Scientist: The target is a bacterial transcription regulator with an HTH domain: MQSFNLNQTITAWSSIAENVFVPHTEEEYERLVEILDCLIDQVGEDETHPLASLMEVIGLLIENYETEHIPELEAMPSASR

The starting antibody Fv has heavy (HC) and light (LC) chains, each numbered sequentially: VH: QVQLQESGPGLVKPSETLSLTCTVSGFFSKYYGFHWVRQAPGKGLEWLGVINLEGNTYYNTPFTSRLTISVDTSKNQFSLKLSSVTAADTAVYYCARSLFGSIRHWGQGTLVTVSS VL: EIVLTQSPDFQSVTPKEKVTITCRASQSISSKLHWYQQKPDQSPKLLIKHASTLASGIPSRFSGSGSGTDFTLTINSLEAEDAATYYCQQYNSMPWTFGQGTKLEIK

Co-folded model of the target and the binder:
Amino acid sequence: MQSFNLNQTITAWSSIAENVFVPHTEEEYERLVEILDCLIDQVGEDETHPLASLMEVIGLLIENYETEHIPELEAMPSASR
Amino acid sequence: QVQLQESGPGLVKPSETLSLTCTVSGFFSKYYGFHWVRQAPGKGLEWLGVINLEGNTYYNTPFTSRLTISVDTSKNQFSLKLSSVTAADTAVYYCARSLFGSIRHWGQGTLVTVSS
Amino acid sequence: EIVLTQSPDFQSVTPKEKVTITCRASQSISSKLHWYQQKPDQSPKLLIKHASTLASGIPSRFSGSGSGTDFTLTINSLEAEDAATYYCQQYNSMPWTFGQGTKLEIK
């Protein structure tokens, strides 16, 4: 395993942060939904796909926003989407 | 590119059960909703209900006693059964897939006629 | 149940004109409204999502606006291919509901 390198991580994060972030606005939420749709088409059901973990991270960020800001979906989870 | 295709009998007798299957050529994900929508000839769109990958459903109020939607992820299919049909159930039936509140993909639709 | 009422039901229009279609909700749905286009003998197609966001691949002559109970779909320079029926649909609460539709024909 590579040792942790803070400076490398900071540099790499700027590239990733454009597409992986905690949404605080409806526009940011919608952008993550578009990214998730693309990831679903690439990853499918292949749990070994290099992007599978990214798909899960994006999904969790979207679900967290929905729980905080769209209570109707919380009462009727994934089926209401 | 995702495609949805409805299949089933085009003619159903009154009082019988209308049964349709939608085959999805794309991935079945927990983030998708799978819908049935119908359109009587010359009329508007009517939302029937939704199912998710986990089998959770919501049916439109007039249909709660007659409608069953089910999913078979091993076959990439979801289905509709509508019992006790009458001529009022004659319509084009669409299956559709949503992502987070928007229906982005529709099947081509299949006409089901309820007639003796 | 949230009722969506569109206006007008039908409009005969001339190419190049601006067309406005309205959708009124029986209660507030914030911005949780989509617009669909359905051409004759075709499936519906997502046109505007979330009241105002243009769906992928939709020409920029289409736009949507509104929030709360009053929503508008605008076609800024009508083309012949825009002859279709347009539906609003709310996703604020289950059951999802559609407006009754607005049919546009070319004069």

Colleague: All structures and binding outcomes here are computed predictions, not measurements.

Scientist: After HC T57Y with LC W96S, how well does the antibody bind?

Colleague: Probably about as well as before, by prediction, so the start remains the current lead. HC 57 goes from grazing target M76 to grazing P77 and R81, LC 96 loses its packing against target R81, and the pose shifts.

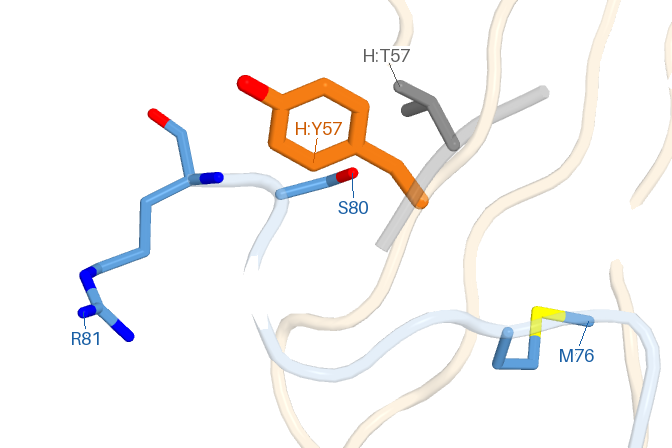
HC T57Y, old side chain gray and new orange, with target M76, S80 and R81 in blue. These views use one predicted model apiece and draw its polar contacts as dashes; only those that persist from model to model count as bonds in the text.

Scientist: Is HC Y31I an improvement over the current lead?

Colleague: No, it's a predicted step backward. The tyrosine lies against target L36, I40 and G59, while the variant cannot be placed reliably. A shorter, branched side chain may not cover that helical surface.

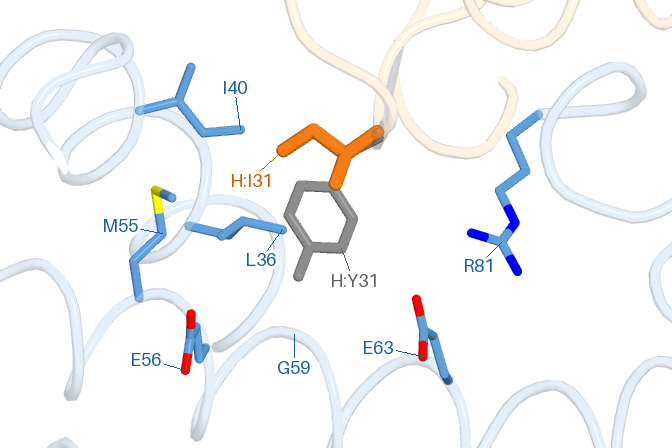
HC Y31I overlaid on the earlier pose, with target L36, I40, M55 and G59.

Scientist: Tell me plainly whether HC F28Y with HC L99Y helps or harms binding.

Colleague: It is predicted to harm it. HC F28 has no stable target contact, HC L99 rests on target V33 and D37, and the variant's pose is uncertain. Crowding at HC 99 is plausible, but neither mutation is tested alone.

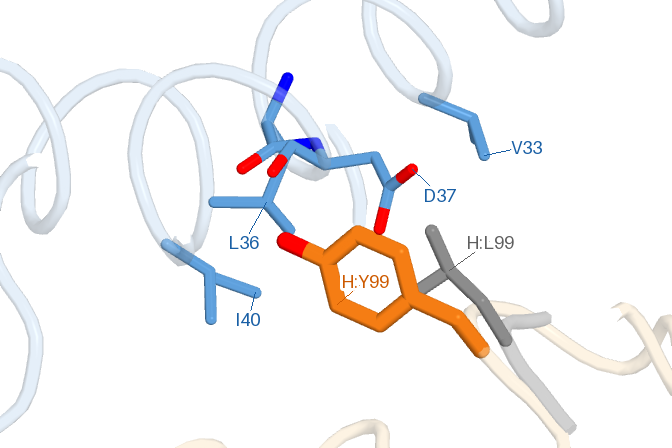
HC L99Y overlaid on the earlier pose, with target V33, L36, D37 and I40.

Scientist: Is HC Y31K affinity-enhancing, affinity-reducing or affinity-neutral?

Colleague: Affinity-reducing, as modelled, with no dependable pose. Like isoleucine, lysine lacks the broad ring that seems to suit target L36, I40 and G59.

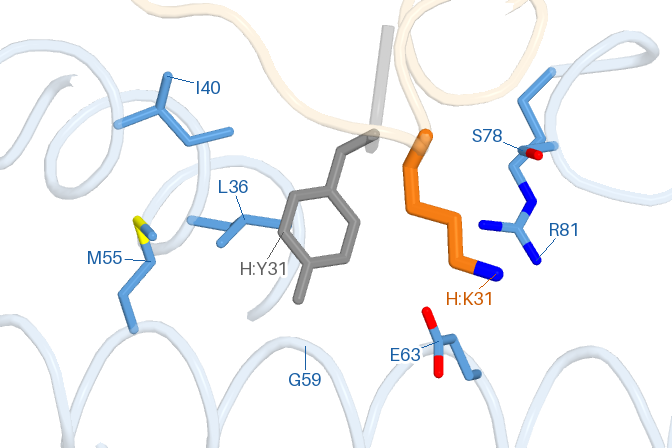
HC Y31K overlaid on the earlier pose, with target L36, I40, G59 and E63.

Scientist: How well does the antibody bind after HC N52F?

Colleague: The prediction is about as well as before. Asparagine only brushes target S78 and phenylalanine finds no lasting partner, so little appears lost or gained.

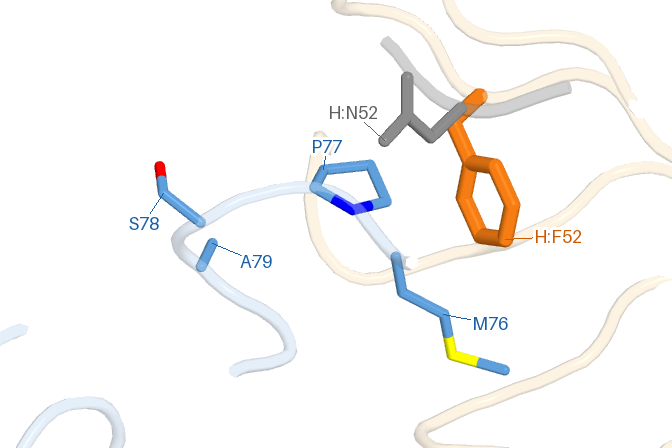
HC N52F with target M76, P77, S78 and A79.

Scientist: Does HC R104Y improve on the current lead?

Colleague: No, predicted binding is on par. In this design the arginine only skims target V33, E34 and D37, and tyrosine makes no consistent contact.

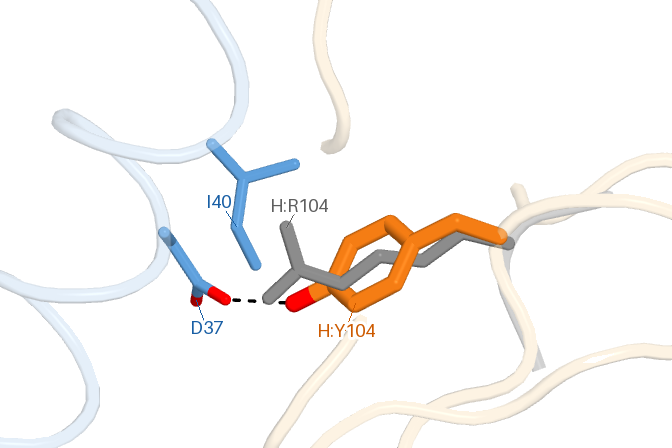
HC R104Y, the earlier binder overlaid on the new pose, with target D37 and I40.

Scientist: Does HC G33W help or harm?

Colleague: Neither, really, in the predictions. Tryptophan reaches target M76 and P77, where glycine has no regular contact. The pose shifts and adds other contacts, including a salt bridge from HC R97 to target D37. Why these bring no benefit is unclear, and the start stays the current lead.

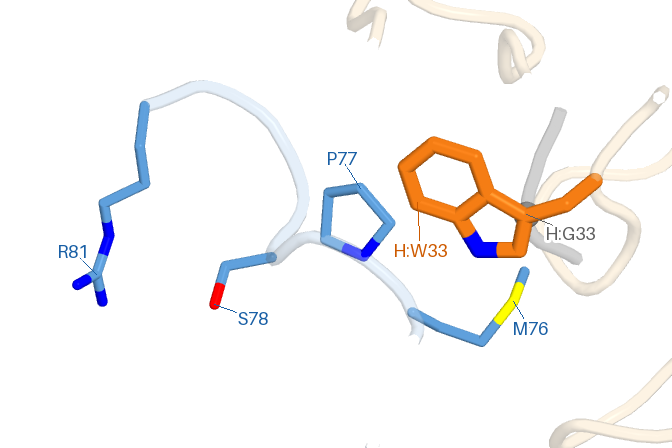
HC G33W with target M76, P77, S78 and R81.

Scientist: How would you categorise the trial of HC N52D with HC F100R?

Colleague: Affinity-enhancing by prediction, and both mutations enter the current lead. HC 52 goes from brushing target S78 to packing against P77 and A79. At HC 100, arginine keeps phenylalanine's contacts with target V33, I62 and R81, loses L36, and turns packing against E66 into a salt bridge. Its backbone also hydrogen-bonds to that of target R81.

A long stem with a positive tip plausibly suits this hydrophobic patch with its acidic edge, although the trial cannot divide the credit between the mutations.

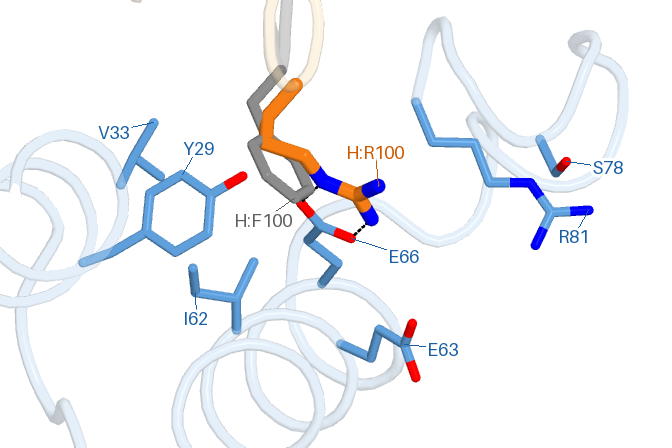
HC F100R with target V33, I62, E66 and R81.

Scientist: How well does it bind once HC G101L is added?

Colleague: Far better, the predictions say, and this becomes the current lead. Glycine's backbone hydrogen bond to target S80 gives way to leucine packing against target Y29 and I70. HC R100 picks up target L36, while HC Y32 and R97 lose their polar links to target D37. Covering more hydrophobic surface probably outweighs the losses.

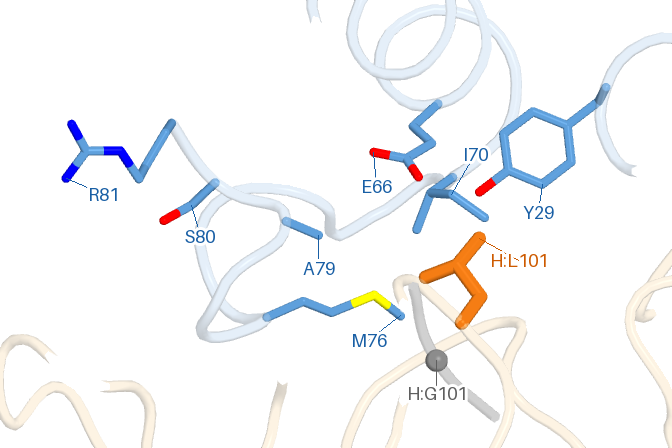
HC G101L with target Y29, E66, I70 and S80.

Scientist: Is HC R100Q an improvement?

Colleague: No, it's a large step backward in predicted binding, with no trustworthy pose. Arginine lies along target V33, L36 and I62, pairs with E66 and hydrogen-bonds to the S78 backbone. Glutamine is shorter and neutral, which suggests that reach, charge or both matter.

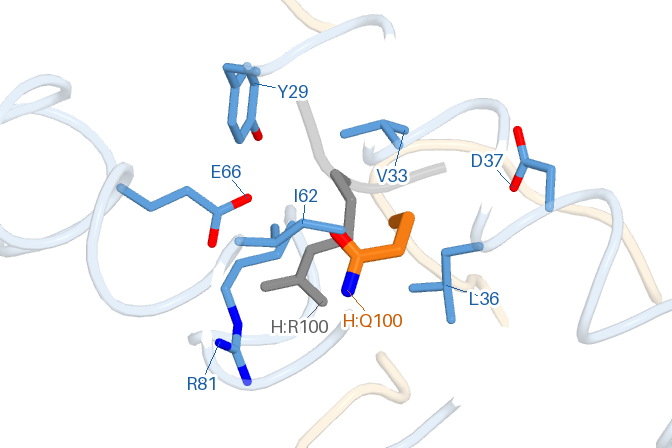
HC R100Q with target V33, L36, I62 and E66.

Scientist: Plainly, does LC K32S help or harm?

Colleague: Neither, as computed. Lysine forms a salt bridge with target E26 and sits against H69 and I70, whereas serine just grazes I70. Those lysine contacts appear dispensable.

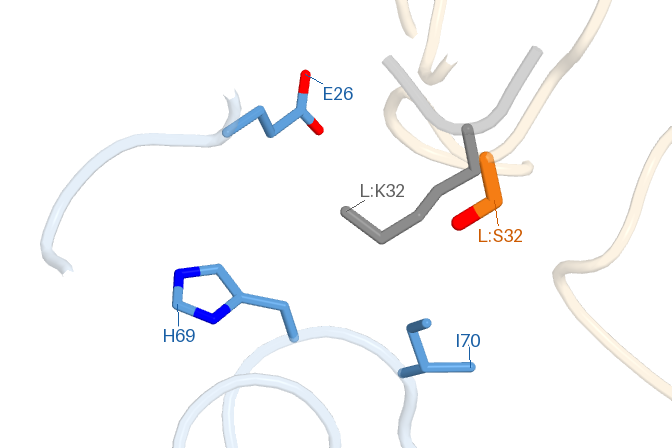
LC K32S with target E26, H69 and I70.

Scientist: Categorise HC R100Y with LC S93T.

Colleague: Strongly affinity-reducing, by prediction. In the current lead, HC R100 pairs with target E66 and LC S93 meets target E72, but the variant has no reliable placement. Losing arginine is the likelier cause, given the glutamine result, though the LC mutation may contribute.

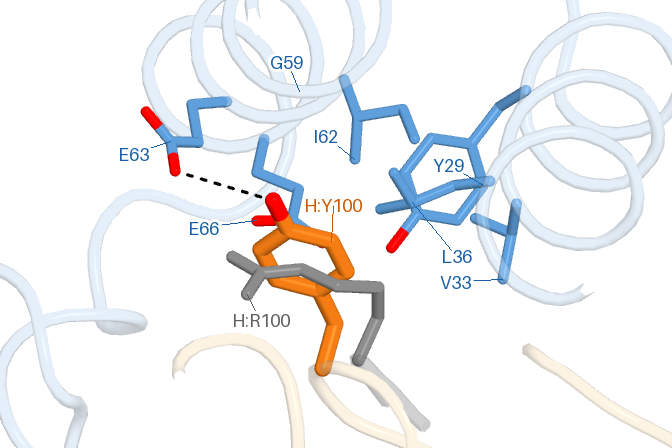
HC R100Y with target V33, L36, I62 and E66.

Scientist: After LC K32H, how well does it bind?

Colleague: It is expected to bind better, so histidine joins the current lead. It keeps lysine's packing against target I70 but gives up H69 and the E26 salt bridge. HC Y58 also loses target A75, and HC L101 loses target Y29. Since serine brings no gain, the ring may fit target I70 especially well, but the contacts alone don't explain the improvement.

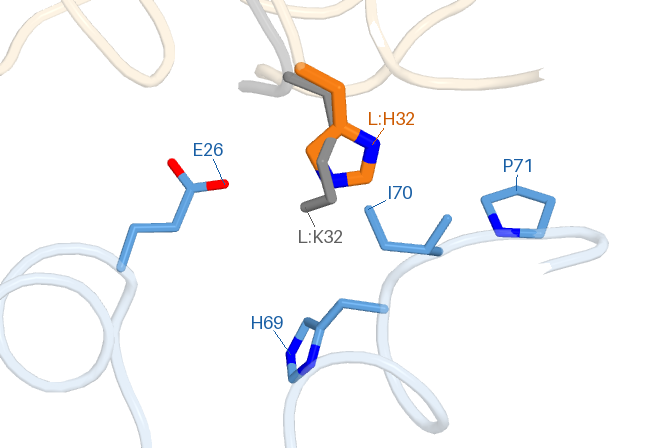
LC K32H with target E26, H69, I70 and P71.

Scientist: Does HC L101I with LC Y91F improve on the current lead?

Colleague: No, modelled binding is on par, and neither is kept. HC 101 trades target E66 and I70 for Y29 and L73, while LC 91 rests on target I70 with or without its hydroxyl. Both mutations preserve nonpolar packing, which may be why the pair is tolerated.

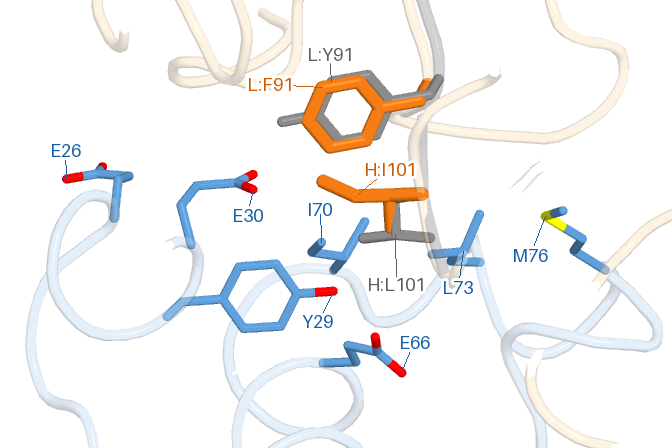
HC L101I and LC Y91F with target Y29, E66, I70 and L73.

Scientist: Does HC L101N with LC N92I help or harm?

Colleague: It harms predicted binding. Leucine's packing against target E66 and I70 gives way to glancing contacts with Y29, E30, I70 and L73. LC 92 leaves target P71 and only skims I70, E72 and L73. Polar asparagine may suit the leucine's site poorly, but either mutation could be responsible.

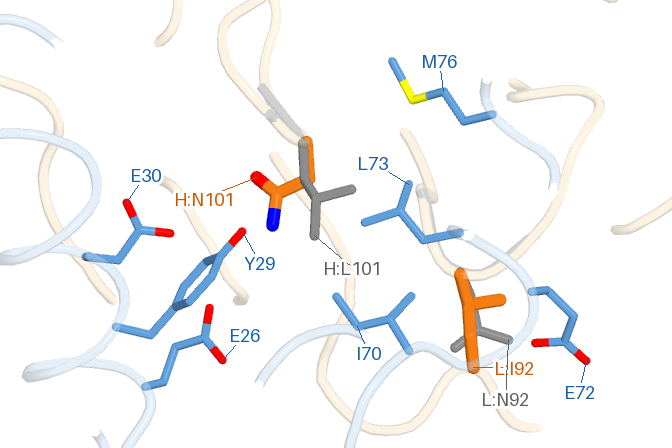
HC L101N and LC N92I with target Y29, I70, E72 and L73.

Scientist: Which category does LC S31T fall into?

Colleague: Affinity-neutral in the predictions, so it is not carried forward. A faint contact with target E26 becomes a hydrogen bond, which may do little more than replace one with water.

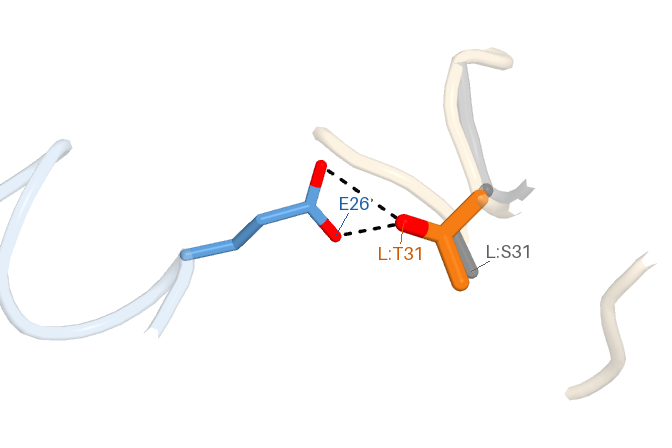
LC S31T with target E26.

Scientist: Which design is best overall?

Colleague: The one carrying HC N52D, HC F100R, HC G101L and LC K32H. It has a confidently modelled interface and is predicted to bind far better than the start: VH: QVQLQESGPGLVKPSETLSLTCTVSGFFSKYYGFHWVRQAPGKGLEWLGVIDLEGNTYYNTPFTSRLTISVDTSKNQFSLKLSSVTAADTAVYYCARSLRLSIRHWGQGTLVTVSS VL: EIVLTQSPDFQSVTPKEKVTITCRASQSISSHLHWYQQKPDQSPKLLIKHASTLASGIPSRFSGSGSGTDFTLTINSLEAEDAATYYCQQYNSMPWTFGQGTKLEIK

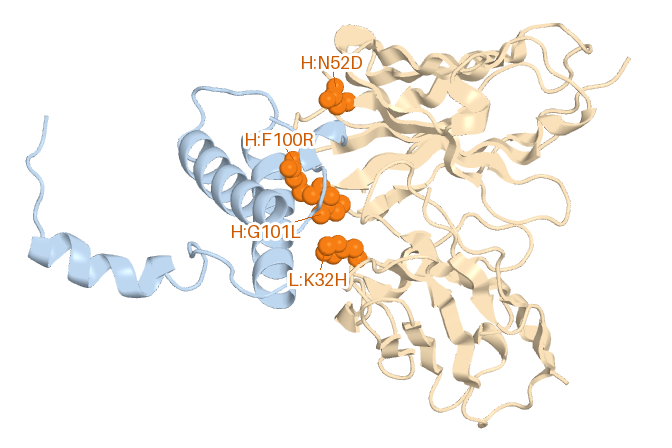
The final complex, target pale blue and binder pale orange, with side chains that differ from the start as orange spheres.

Scientist: What does this target want from a binder?

Colleague: The predictions favor arginine at HC 100, crossing target V33, L36 and I62 to reach E66, and an aliphatic side chain such as leucine at HC 101, near target I70. They favor histidine at LC 32, also against target I70, and tyrosine at HC 31, over target L36 and I40.

Aspartate at HC 52 meets target P77 and S78, and leucine at HC 99 meets target V33 and D37, though the evidence for both comes from paired mutations. In the best design, HC R104 and LC K49 supply positive charge opposite target E30 and E34, but replacing that arginine in the start makes little difference.

The predictions argue against isoleucine or lysine at HC 31 and glutamine at HC 100. Less certainly, they disfavor tyrosine at HC 99 or HC 100, and asparagine at HC 101 together with isoleucine at LC 92. Overall they favor well-fitted hydrophobic packing with a positive charge at target E66, while extra contacts alone guarantee nothing.